Editing an antibody Fv against a Spirosoma LytTR family regulator

The target was a LytTR family transcriptional regulator from Spirosoma, possibly a single domain of it: MTSASAPNAIKLPSISDPVAIDFITYLEGYGNYTRVYQQAKSTPLVISQTLKWFEDQLPAFIRTHKSMMVNPSYVATISQGDDARTIRLKLVDGSWISVSRRRADLVRGKLTTLRR

The starting Fv, with heavy and light chains each numbered sequentially: VH: EVQLQQSGVELVRAGSSVKMSCKASGYTITDGAMNWVKQRPGQGLEWIGYNKPKIGLITYNEKFKGKTTLTVDKSSNTAYMQLRSLTSEDSAVYFCARGAQLTLLYSFGYWGQGTTLTVSS VL: DIQMTQIPSSLSASLGDRVSISCRASQDIFNDLNWYQQKPDGTIKLLIYFANELHSGVPSRFSGSGSGTDYSLTISNLEQEDIATYFCQQGEEDPLTFGGGTKLEIK

Folding the sequences together gives this model.
């Protein structure tokens, strides 16, 4: 049971109803604003909070880039380019999520099981 | 320990329907995606589709659209696949499978033992 | 649809041998290639994911290599328990597709 609403939900500035976390697909930072994309919605919410603020609020999400954060529930696969640090994520809806080179190993590790 | 236990052998008549089960243990079934795979003798493996309940997504291989229905029962931690309008082409072993990690949809780390379906005329 | 061509369809080798199985995709699959082992009793296990990543609990005598459209599974130092059929599978796009399989026998 959640204190705000059920199931998992997040209260966002200037948005009257809590937003269901499970239906947030990815987030995109732009200056002091963050675009919040949701399943089956064509227009993102534009929230006056940084991506860092969202990272602190959404610990299950994966920060892939200085300007991108993804809900791992919507990742369909990892696509690798010329080397192991050139990766992108494909979402279940066909969208691509950028992964910075410095984050590539961490992102792969969070999405896969690796033996040491 | 994650385990997938499938229902037993099915012998059914052509034209009928069958519903087979895949009971999960060691994880909550709604946290992952349950895939289904068909294996006919001599024809290898065919992916049927998956159900990912957490995000309300069910995806079918186009070949199996209309033939199959994928469902999940949270209370019993069990996934189901129903096949309708059965023909001899549906005789096969059917597997359920889950990703190696809950977020890794297409690399199947856990497999059920398979359910053998025989369709008689 | 991405077609997966697996060669050879069957293979006979001796204990201790090193063997390789080839898997070719009809288009680039960006290392999104899995290898599975199906034992004679029908049980299936994941061996390799993302072309070259060894799944937990899989012996190190199994290895994967390749990129683009061309991939290989190599089994070093064959053991009796390696008698199985091996399948590759691409995970890059729907519908997911499998190779035709390679039946490995020990002579």
């Amino acid at each position: 049971m959640t204190s705000a609403s059920a199931p998992n939900a997040i209260k966002l500035p200037s948005i009257s109803d809590p937003v269901a976390i499970d239906f947030i697909t990815y987030l995109e930072g732009y200056g002091n604003y963050t675009r919040v994309y949701q399943q089956a919605k064509s227009t993102p919410l534009v929230i006056s909070q940084t991506l860092k603020w969202f990272e602190d609020q959404l610990p299950a999400f994966i920060r892939t880039h200085k300007s991108m954060m993804v809900n791992p529930s919507y990742v369909a696969t990892i696509s690798q380019g010329d080397d192991a640090r050139t990766i992108r994520l494909k979402l279940v809806d066909g969208s691509w999520i950028s992964v910075s080179r410095r984050r590539a190993d961490l992102v792969r590790g969070k999405l896969t099981t690796l033996r040491r | 320990e994650v385990q997938l236990q499938q229902s037993g052998v099915e012998l059914v008549r052509a034209g009928s329907s069958v519903k087979m089960s895949c009971k999960a243990s060691g994880y909550t079934i709604t946290d992952g995606a349950m895939n289904w795979v068909k294996q006919r003798p001599g024809q290898g493996l065919e992916w049927i589709g998956y159900n990912k309940p957490k995000i309300g997504l069910i995806t079918y291989n186009e070949k199996f659209k209309g033939k199959t229905t994928l469902t999940v029962d949270k209370s019993s931690n069990t996934a189901y696949m129903q096949l309708r309008s059965l023909t001899s082409e549906d005789s096969a072993v059917y597997f359920c499978a889950r990703g190696a990690q809950l977020t890794l949809l297409y690399s199947f780390g856990y497999w059920g033992q398979g359910t053998t379906l025989t369709v008689s005329s | 649809d991405i077609q997966m061509t697996q060669i050879p369809s069957s293979l006979s080798a001796s204990l201790g041998d090193r063997v390789s199985i080839s898997c070719r995709a009809s288009q680039d699959i960006f290392n999104d290639l899995n290898w599975y082992q199906q034992k004679p009793d029908g049980t299936i296990k994941l061996l390799i994911y993302f072309a070259n990543e060894l799944h937990s609990g899989v012996p190190s005598r199994f290895s994967g290599s390749g990129s683009g459209t061309d991939y290989s599974l190599t089994i070093s130092n064959l053991e009796q328990e390696d008698i199985a059929t091996y399948f590759c599978q691409q995970g890059e796009e729907d519908p997911l597709t499998f190779g035709g399989g390679t039946k490995l026998e020990i002579k």

Nothing was measured in the lab, so every structure and every effect described here is a computed prediction.

1. Heavy p.Ile55Leu with light p.Phe30Ile scored far below the starting design. Heavy Ile55, in CDR-H2, had packed on target Tyr74 and hydrogen-bonded through its backbone to target Gln39. Light Phe30, in CDR-L1, had rested on target Ser79 and shared a backbone hydrogen bond with target Gln80. The variant could not be placed reliably, and neither edit could be blamed individually.

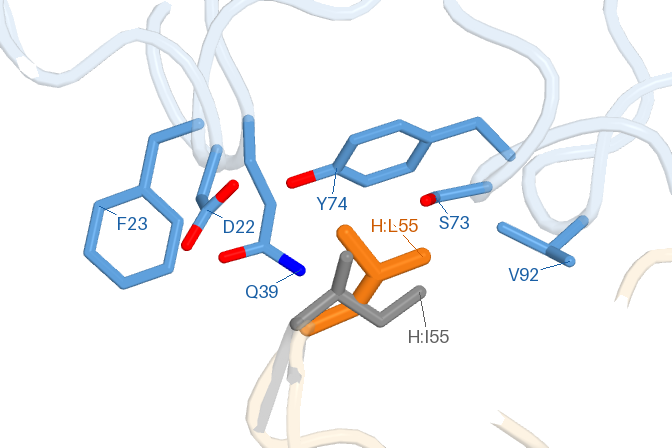
Heavy p.Ile55Leu, laid onto the earlier pose near target Gln39, Tyr74 and Val92, with the old side chain gray, the new one orange and target residues blue. Throughout, dashed lines are the polar contacts of just the one model drawn; the description keeps to bonds found in a majority of the models.

2. Heavy p.Tyr106Gly with light p.Asn31Leu greatly reduced predicted binding. Heavy Tyr106, in CDR-H3, had lain against target Ala76, while light Asn31 had only grazed target Gln80. No dependable pose emerged. Replacing an aromatic ring with glycine removes packing surface and loosens a loop, but the light-chain edit may have contributed too.

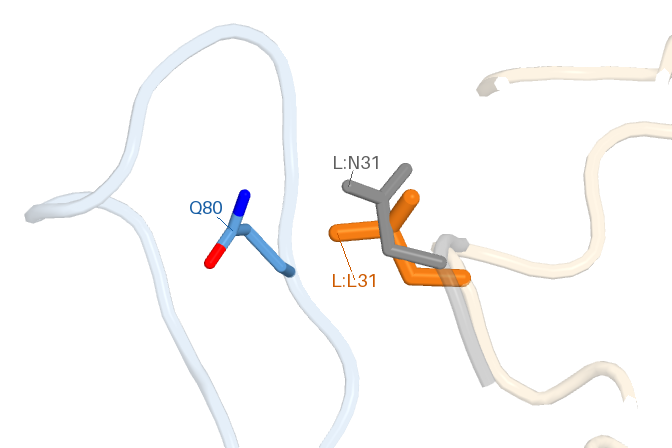
Light p.Asn31Leu beside target Gln80.

3. Heavy p.Thr103Phe was predicted to bind far worse than the start. The small CDR-H3 threonine had sat just within reach of target Pro72, Val75 and Leu111. Those nonpolar neighbors might seem to suit phenylalanine, but the complex became too uncertain to read. The ring may have been too bulky for the loop to seat as before.

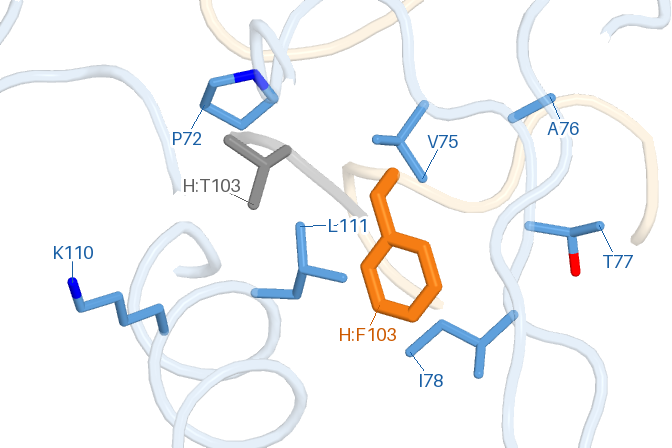
Heavy p.Thr103Phe among target Pro72, Val75, Ile78 and Leu111.

4. With heavy p.Tyr106His, predicted affinity decreased sharply. The tyrosine's packing on target Ala76 gave way to a model with no trustworthy placement. Histidine is also aromatic, but smaller and more polar, and presumably made a poorer cover for the alanine's methyl group. The starting design remained the running best.

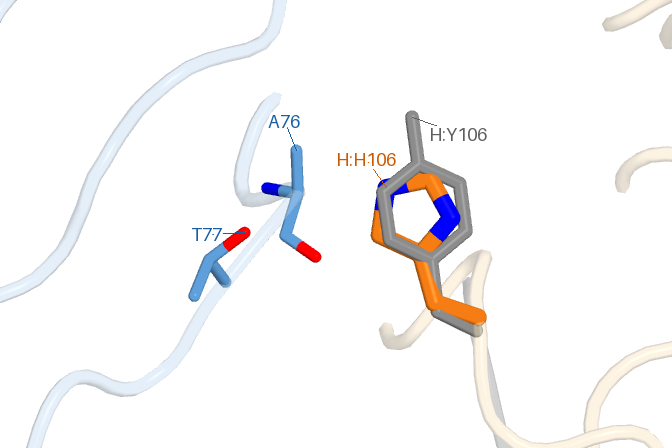
Heavy p.Tyr106His next to target Ala76 and Thr77.

5. Heavy p.Gly56Arg increased predicted affinity by a large margin and became the running best. The CDR-H2 glycine had made no consistent contact, whereas arginine reached Phe23 on a target helix. Its long aliphatic stem and flat guanidinium group are both suited to lying against an aromatic ring, which probably helped. CDR-H3 adjusted as well: heavy Gln101 gained a hydrogen bond to the backbone of target Leu114 and heavy Thr103 packed on target Leu111, although heavy Tyr106 left target Ala76.

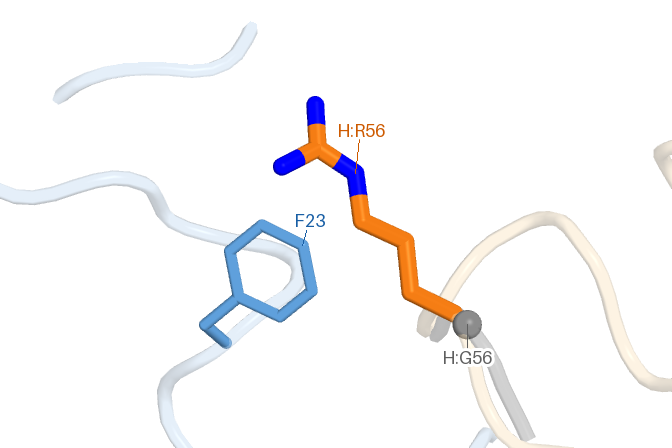
Heavy p.Gly56Arg with target Phe23.

6. Heavy p.Thr103Phe, now alongside heavy Arg56, scored below the running best. The threonine had packed on target Leu111 and hydrogen-bonded to its backbone. Phenylalanine gave up that bond, packed on target Val75, Ile78 and Leu111, and made a backbone hydrogen bond with target Thr77. The pose shifted, bringing heavy Leu102, Leu105 and Tyr106 into new contacts but separating heavy Gln101 from target Leu114 and light Phe30 from target Ser79. The ring apparently fitted only at the expense of the surrounding arrangement.

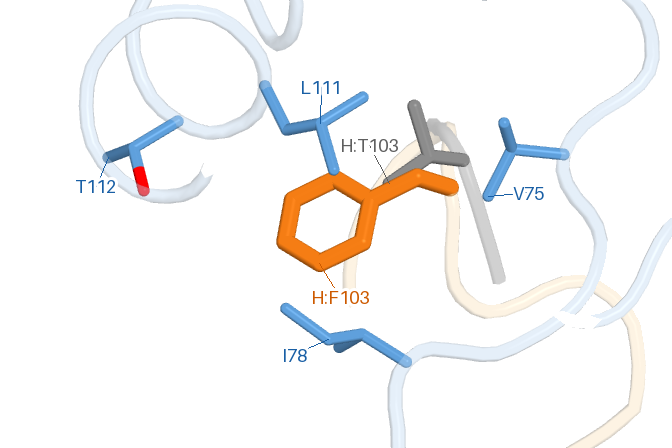
Heavy p.Thr103Phe near target Val75, Ile78 and Leu111, with the old binder laid onto the new pose.

7. Predicted binding was improved by heavy p.Lys52Tyr with light p.Glu92Ser, and both edits joined heavy Arg56 in the new running best. Heavy Tyr52 kept the lysine's packing on target Ser73 and added a hydrogen bond to its backbone. In CDR-L3, light Ser92 retained a backbone hydrogen bond to target Lys90, but lost the glutamate's salt bridge to that lysine and its hydrogen bond to target Ser79. Elsewhere, heavy Lys54 bonded to target Ser73, heavy Ile55 reached target Val92, heavy Thr103 traded target Leu111 for Pro72, and heavy Gln101 stopped packing on target Leu114. A firmer hold around target Ser73 was a plausible explanation, though neither edit was tested alone.

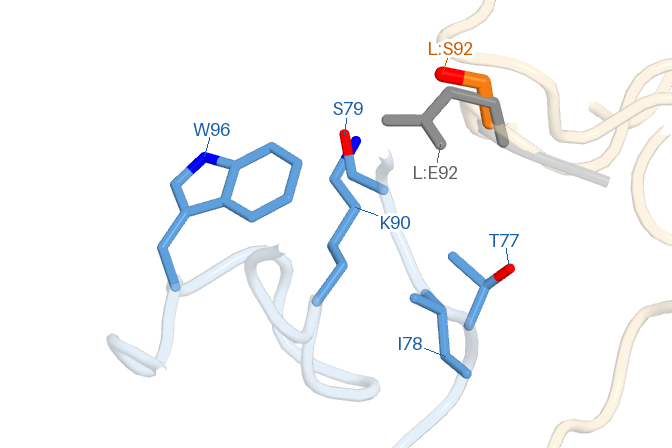
Light p.Glu92Ser near target Ser79 and Lys90.

8. Light p.Gly91Glu was predicted to be damaging. The CDR-L3 glycine had hardly met target Thr77; glutamate packed on it and hydrogen-bonded to it through the binder's backbone. Heavy Gln101 gained packing and heavy Thr103 a hydrogen bond, but the latter came off target Pro72 and Leu114, and heavy Ile55 came off target Val92. The carboxylate found no salt bridge, so partly burying its charge may have cost more than the new contacts returned.

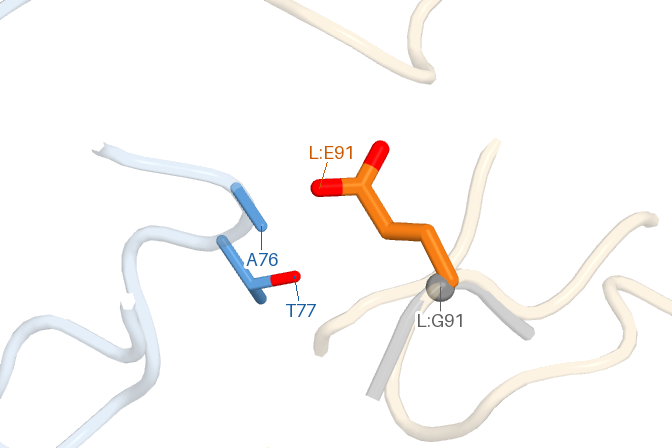
Light p.Gly91Glu beside target Ala76 and Thr77.

9. Heavy p.Leu104Glu was predicted to be severely damaging. In the running best, this CDR-H3 leucine nestled among target Thr77, Ile78, Leu111 and Thr112, between a strand and a helix, while its backbone paired with that of target Val75. With glutamate, no credible pose was found. A charge was probably too costly to bury in this largely nonpolar site.

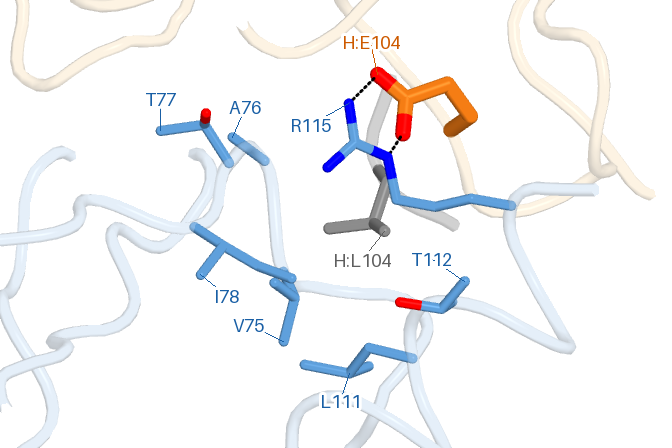
Heavy p.Leu104Glu among target Val75, Thr77, Ile78, Leu111 and Thr112.

10. Light p.Asp32Glu was predicted to bind worse than the running best. The CDR-L1 aspartate had hydrogen-bonded to target Thr77. One methylene longer, glutamate bonded to both target Thr77 and Ser79 and packed along target Thr77, Ile78 and Ser79, while heavy Ile55 lost target Val92. The richer local contacts did not explain the decrease; the shorter side chain may simply have suited the spacing better.

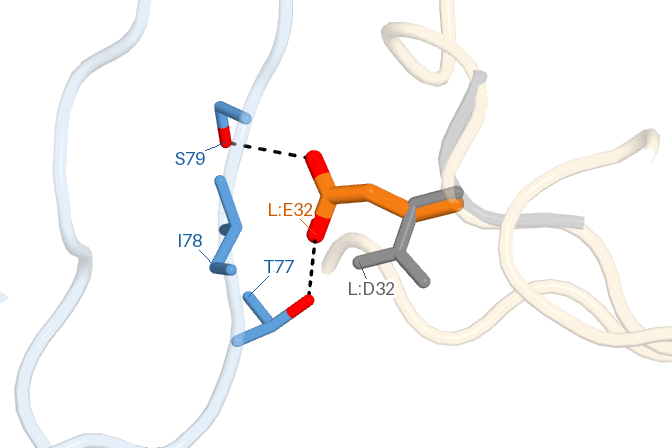
Light p.Asp32Glu along target Thr77, Ile78 and Ser79.

11. Predicted affinity decreased with heavy p.Tyr106Ile. By this stage the tyrosine covered both target Ala76 and Thr77, and isoleucine reached only the threonine. Taken with the histidine in design 4, this suggested that neither aromaticity nor hydrophobicity alone was enough, and that tyrosine's length and broad face mattered.

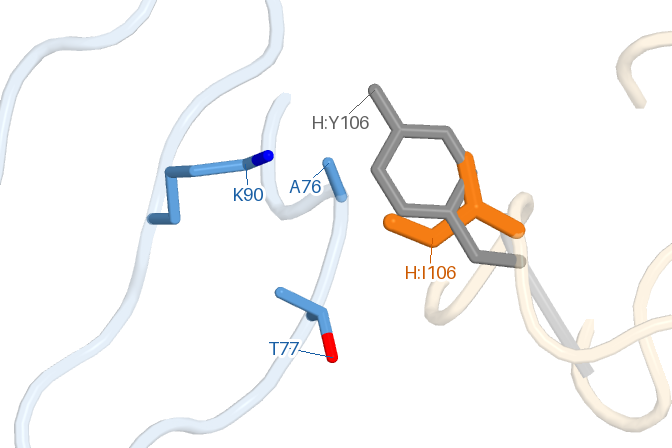
Heavy p.Tyr106Ile near target Ala76, Thr77 and Lys90.

12. Heavy p.Leu104Gln scored far below the running best. Glutamine kept none of the leucine's contacts consistently, and its neighbors suffered too: heavy Leu105 lost its backbone pairing with target Ala76, and heavy Tyr106 lost target Thr77. Since glutamine is neutral, charge alone seemed unlikely to account for design 9. Both results pointed to a hydrophobic anchor that held CDR-H3 against the target strand.

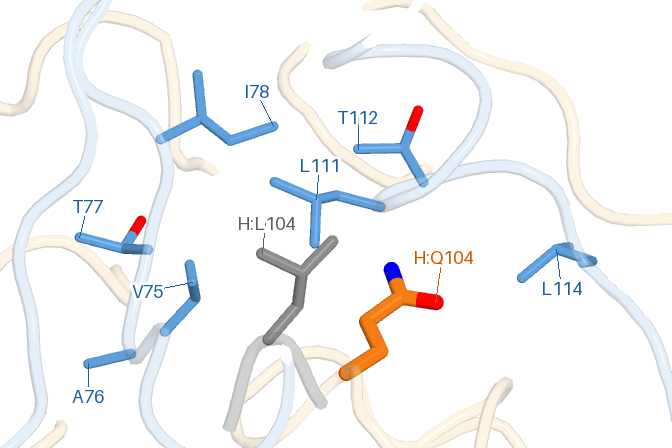
Heavy p.Leu104Gln among target Val75, Thr77, Ile78, Leu111 and Thr112.

13. Heavy p.Leu105Val reduced predicted binding. Valine preserved the backbone hydrogen bond with target Ala76 but no longer packed on that residue, presumably because it was too short. Light Asp32 gained packing on target Thr77, and heavy Ile55 lost target Val92. The position appeared to need side-chain reach as well as backbone pairing.

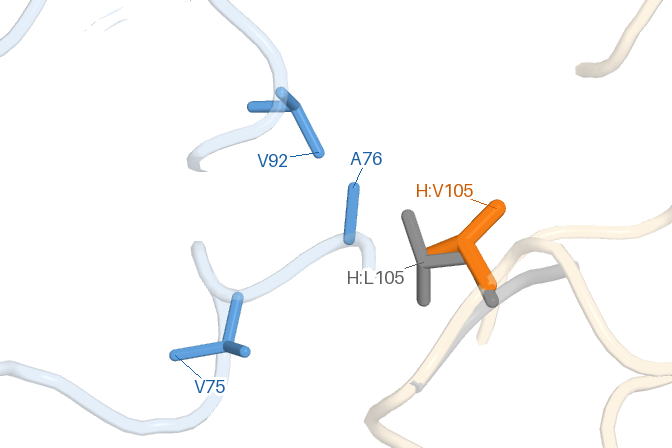
Heavy p.Leu105Val near target Val75, Ala76 and Val92.

14. Light p.Gly91Gln left predicted binding essentially unchanged and was not carried forward. Unlike glycine, glutamine packed on target Thr77 and hydrogen-bonded to it. Light Asp32 and heavy Thr103 also gained contacts, but heavy Tyr52 and Lys54 lost their hydrogen bonds to target Ser73, and heavy Ile55 lost target Val92. Gains and losses seemed to cancel. That the neutral amide was tolerated supported charge, more than size, as the problem in design 8.

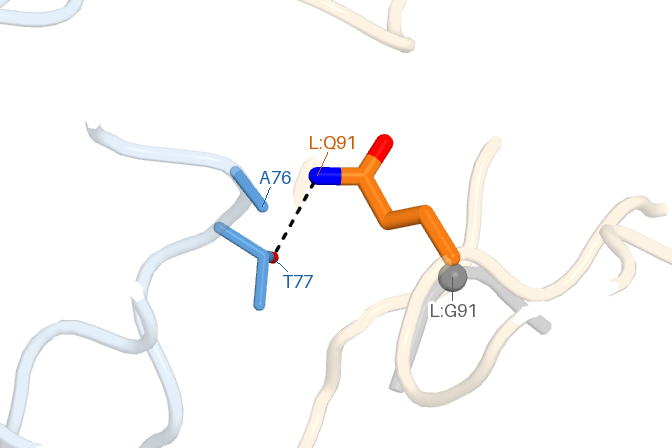
Light p.Gly91Gln beside target Ala76 and Thr77.

15. Heavy p.Gln101Gly with light p.Gly91Glu was predicted to bind far worse. Heavy Gln101 had packed on target Thr112 and hydrogen-bonded to its backbone, whereas glycine only brushed target Arg115. Light Glu91 packed on target Thr77, and light Asp32 and Phe50 gained contacts with target Ser79, but heavy Leu104 lost its hold on target Val75, Thr77 and Ile78. The light-chain edit had cost less by itself in design 8, so removing the glutamine probably added to the damage, perhaps by loosening CDR-H3.

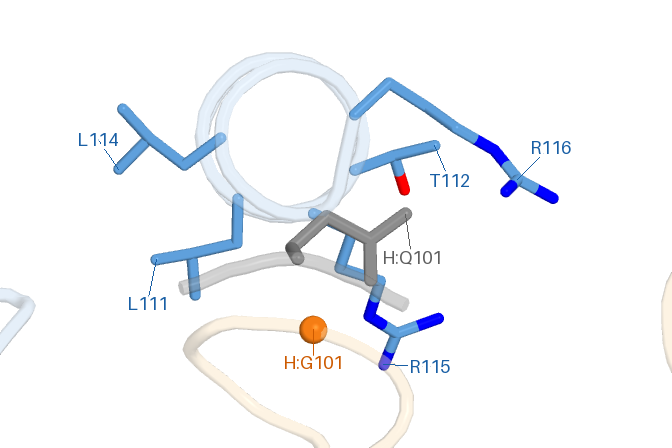
Heavy p.Gln101Gly near target Thr112, Leu114 and Arg115.

16. Heavy p.Tyr50Val scored below the running best. This CDR-H2 tyrosine had made only glancing contact with target Val92, and valine made no lasting contact at all. Heavy Tyr106 also slipped off target Thr77, which suggested that the ring at heavy position 50 helped mainly by supporting the neighboring loop.

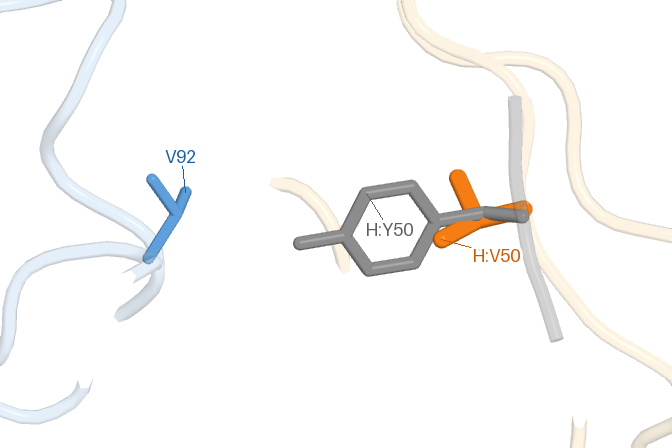
Heavy p.Tyr50Val with target Val92.

17. With light p.Phe50His, predicted binding was reduced. The CDR-L2 phenylalanine had packed on target Ile78, which histidine scarcely reached, and heavy Tyr106 again lost target Thr77. The smaller, more polar ring was probably a poorer partner for the isoleucine's hydrocarbon side chain.

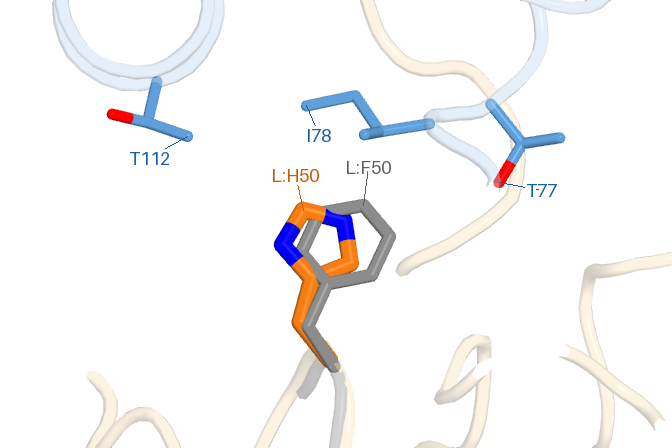
Light p.Phe50His near target Thr77, Ile78 and Thr112.

The best overall was design 7, which carried heavy p.Gly56Arg, heavy p.Lys52Tyr and light p.Glu92Ser. It had a confidently modelled interface and was predicted to bind far better than the start.

Its sequence: VH: EVQLQQSGVELVRAGSSVKMSCKASGYTITDGAMNWVKQRPGQGLEWIGYNYPKIRLITYNEKFKGKTTLTVDKSSNTAYMQLRSLTSEDSAVYFCARGAQLTLLYSFGYWGQGTTLTVSS VL: DIQMTQIPSSLSASLGDRVSISCRASQDIFNDLNWYQQKPDGTIKLLIYFANELHSGVPSRFSGSGSGTDYSLTISNLEQEDIATYFCQQGSEDPLTFGGGTKLEIK

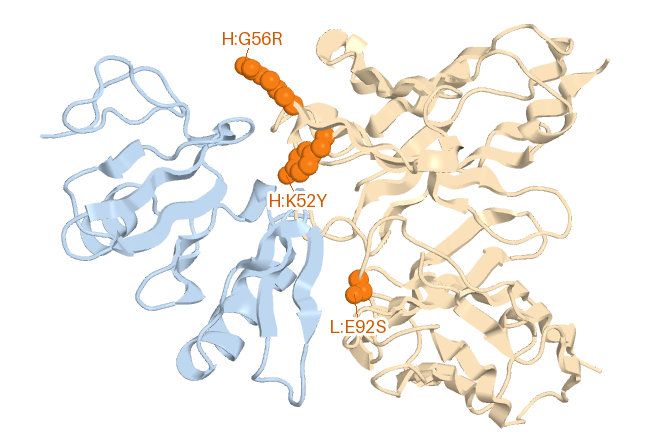
The whole final complex, with the target pale blue, the binder pale orange and the side chains that differ from the start as orange spheres.

For this target, the predictions favored a CDR-H3 whose backbone paired with target Val75 and Ala76, anchored by hydrophobic heavy Leu104 against target Ile78 and Leu111. Around that anchor they preferred leucine's reach at heavy 105, tyrosine's broad ring at heavy 106, a small threonine at heavy 103, and glutamine at heavy 101 to bond with the backbone of target Thr112.

In CDR-H2, they favored arginine at heavy 56 against target Phe23, the only single edit to improve predicted binding, and a supporting tyrosine at heavy 50. Heavy Tyr52, bonded to target Ser73, was favored together with light Ser92, so the salt bridge to target Lys90 appeared dispensable in that combination. Along the target strand, the preferred light-chain partners were a nonpolar ring at light 50 for target Ile78 and a short aspartate at light 32 for target Thr77, with light Phe30 keeping its backbone bond to target Gln80.

The predictions disfavored polar side chains at heavy 104, a bulky ring at heavy 103, an acid at light 91, and smaller replacements at heavy 50, 105 and 106 or light 50. Extra local contacts were no guarantee of better predicted binding, particularly when contacts elsewhere were lost in exchange.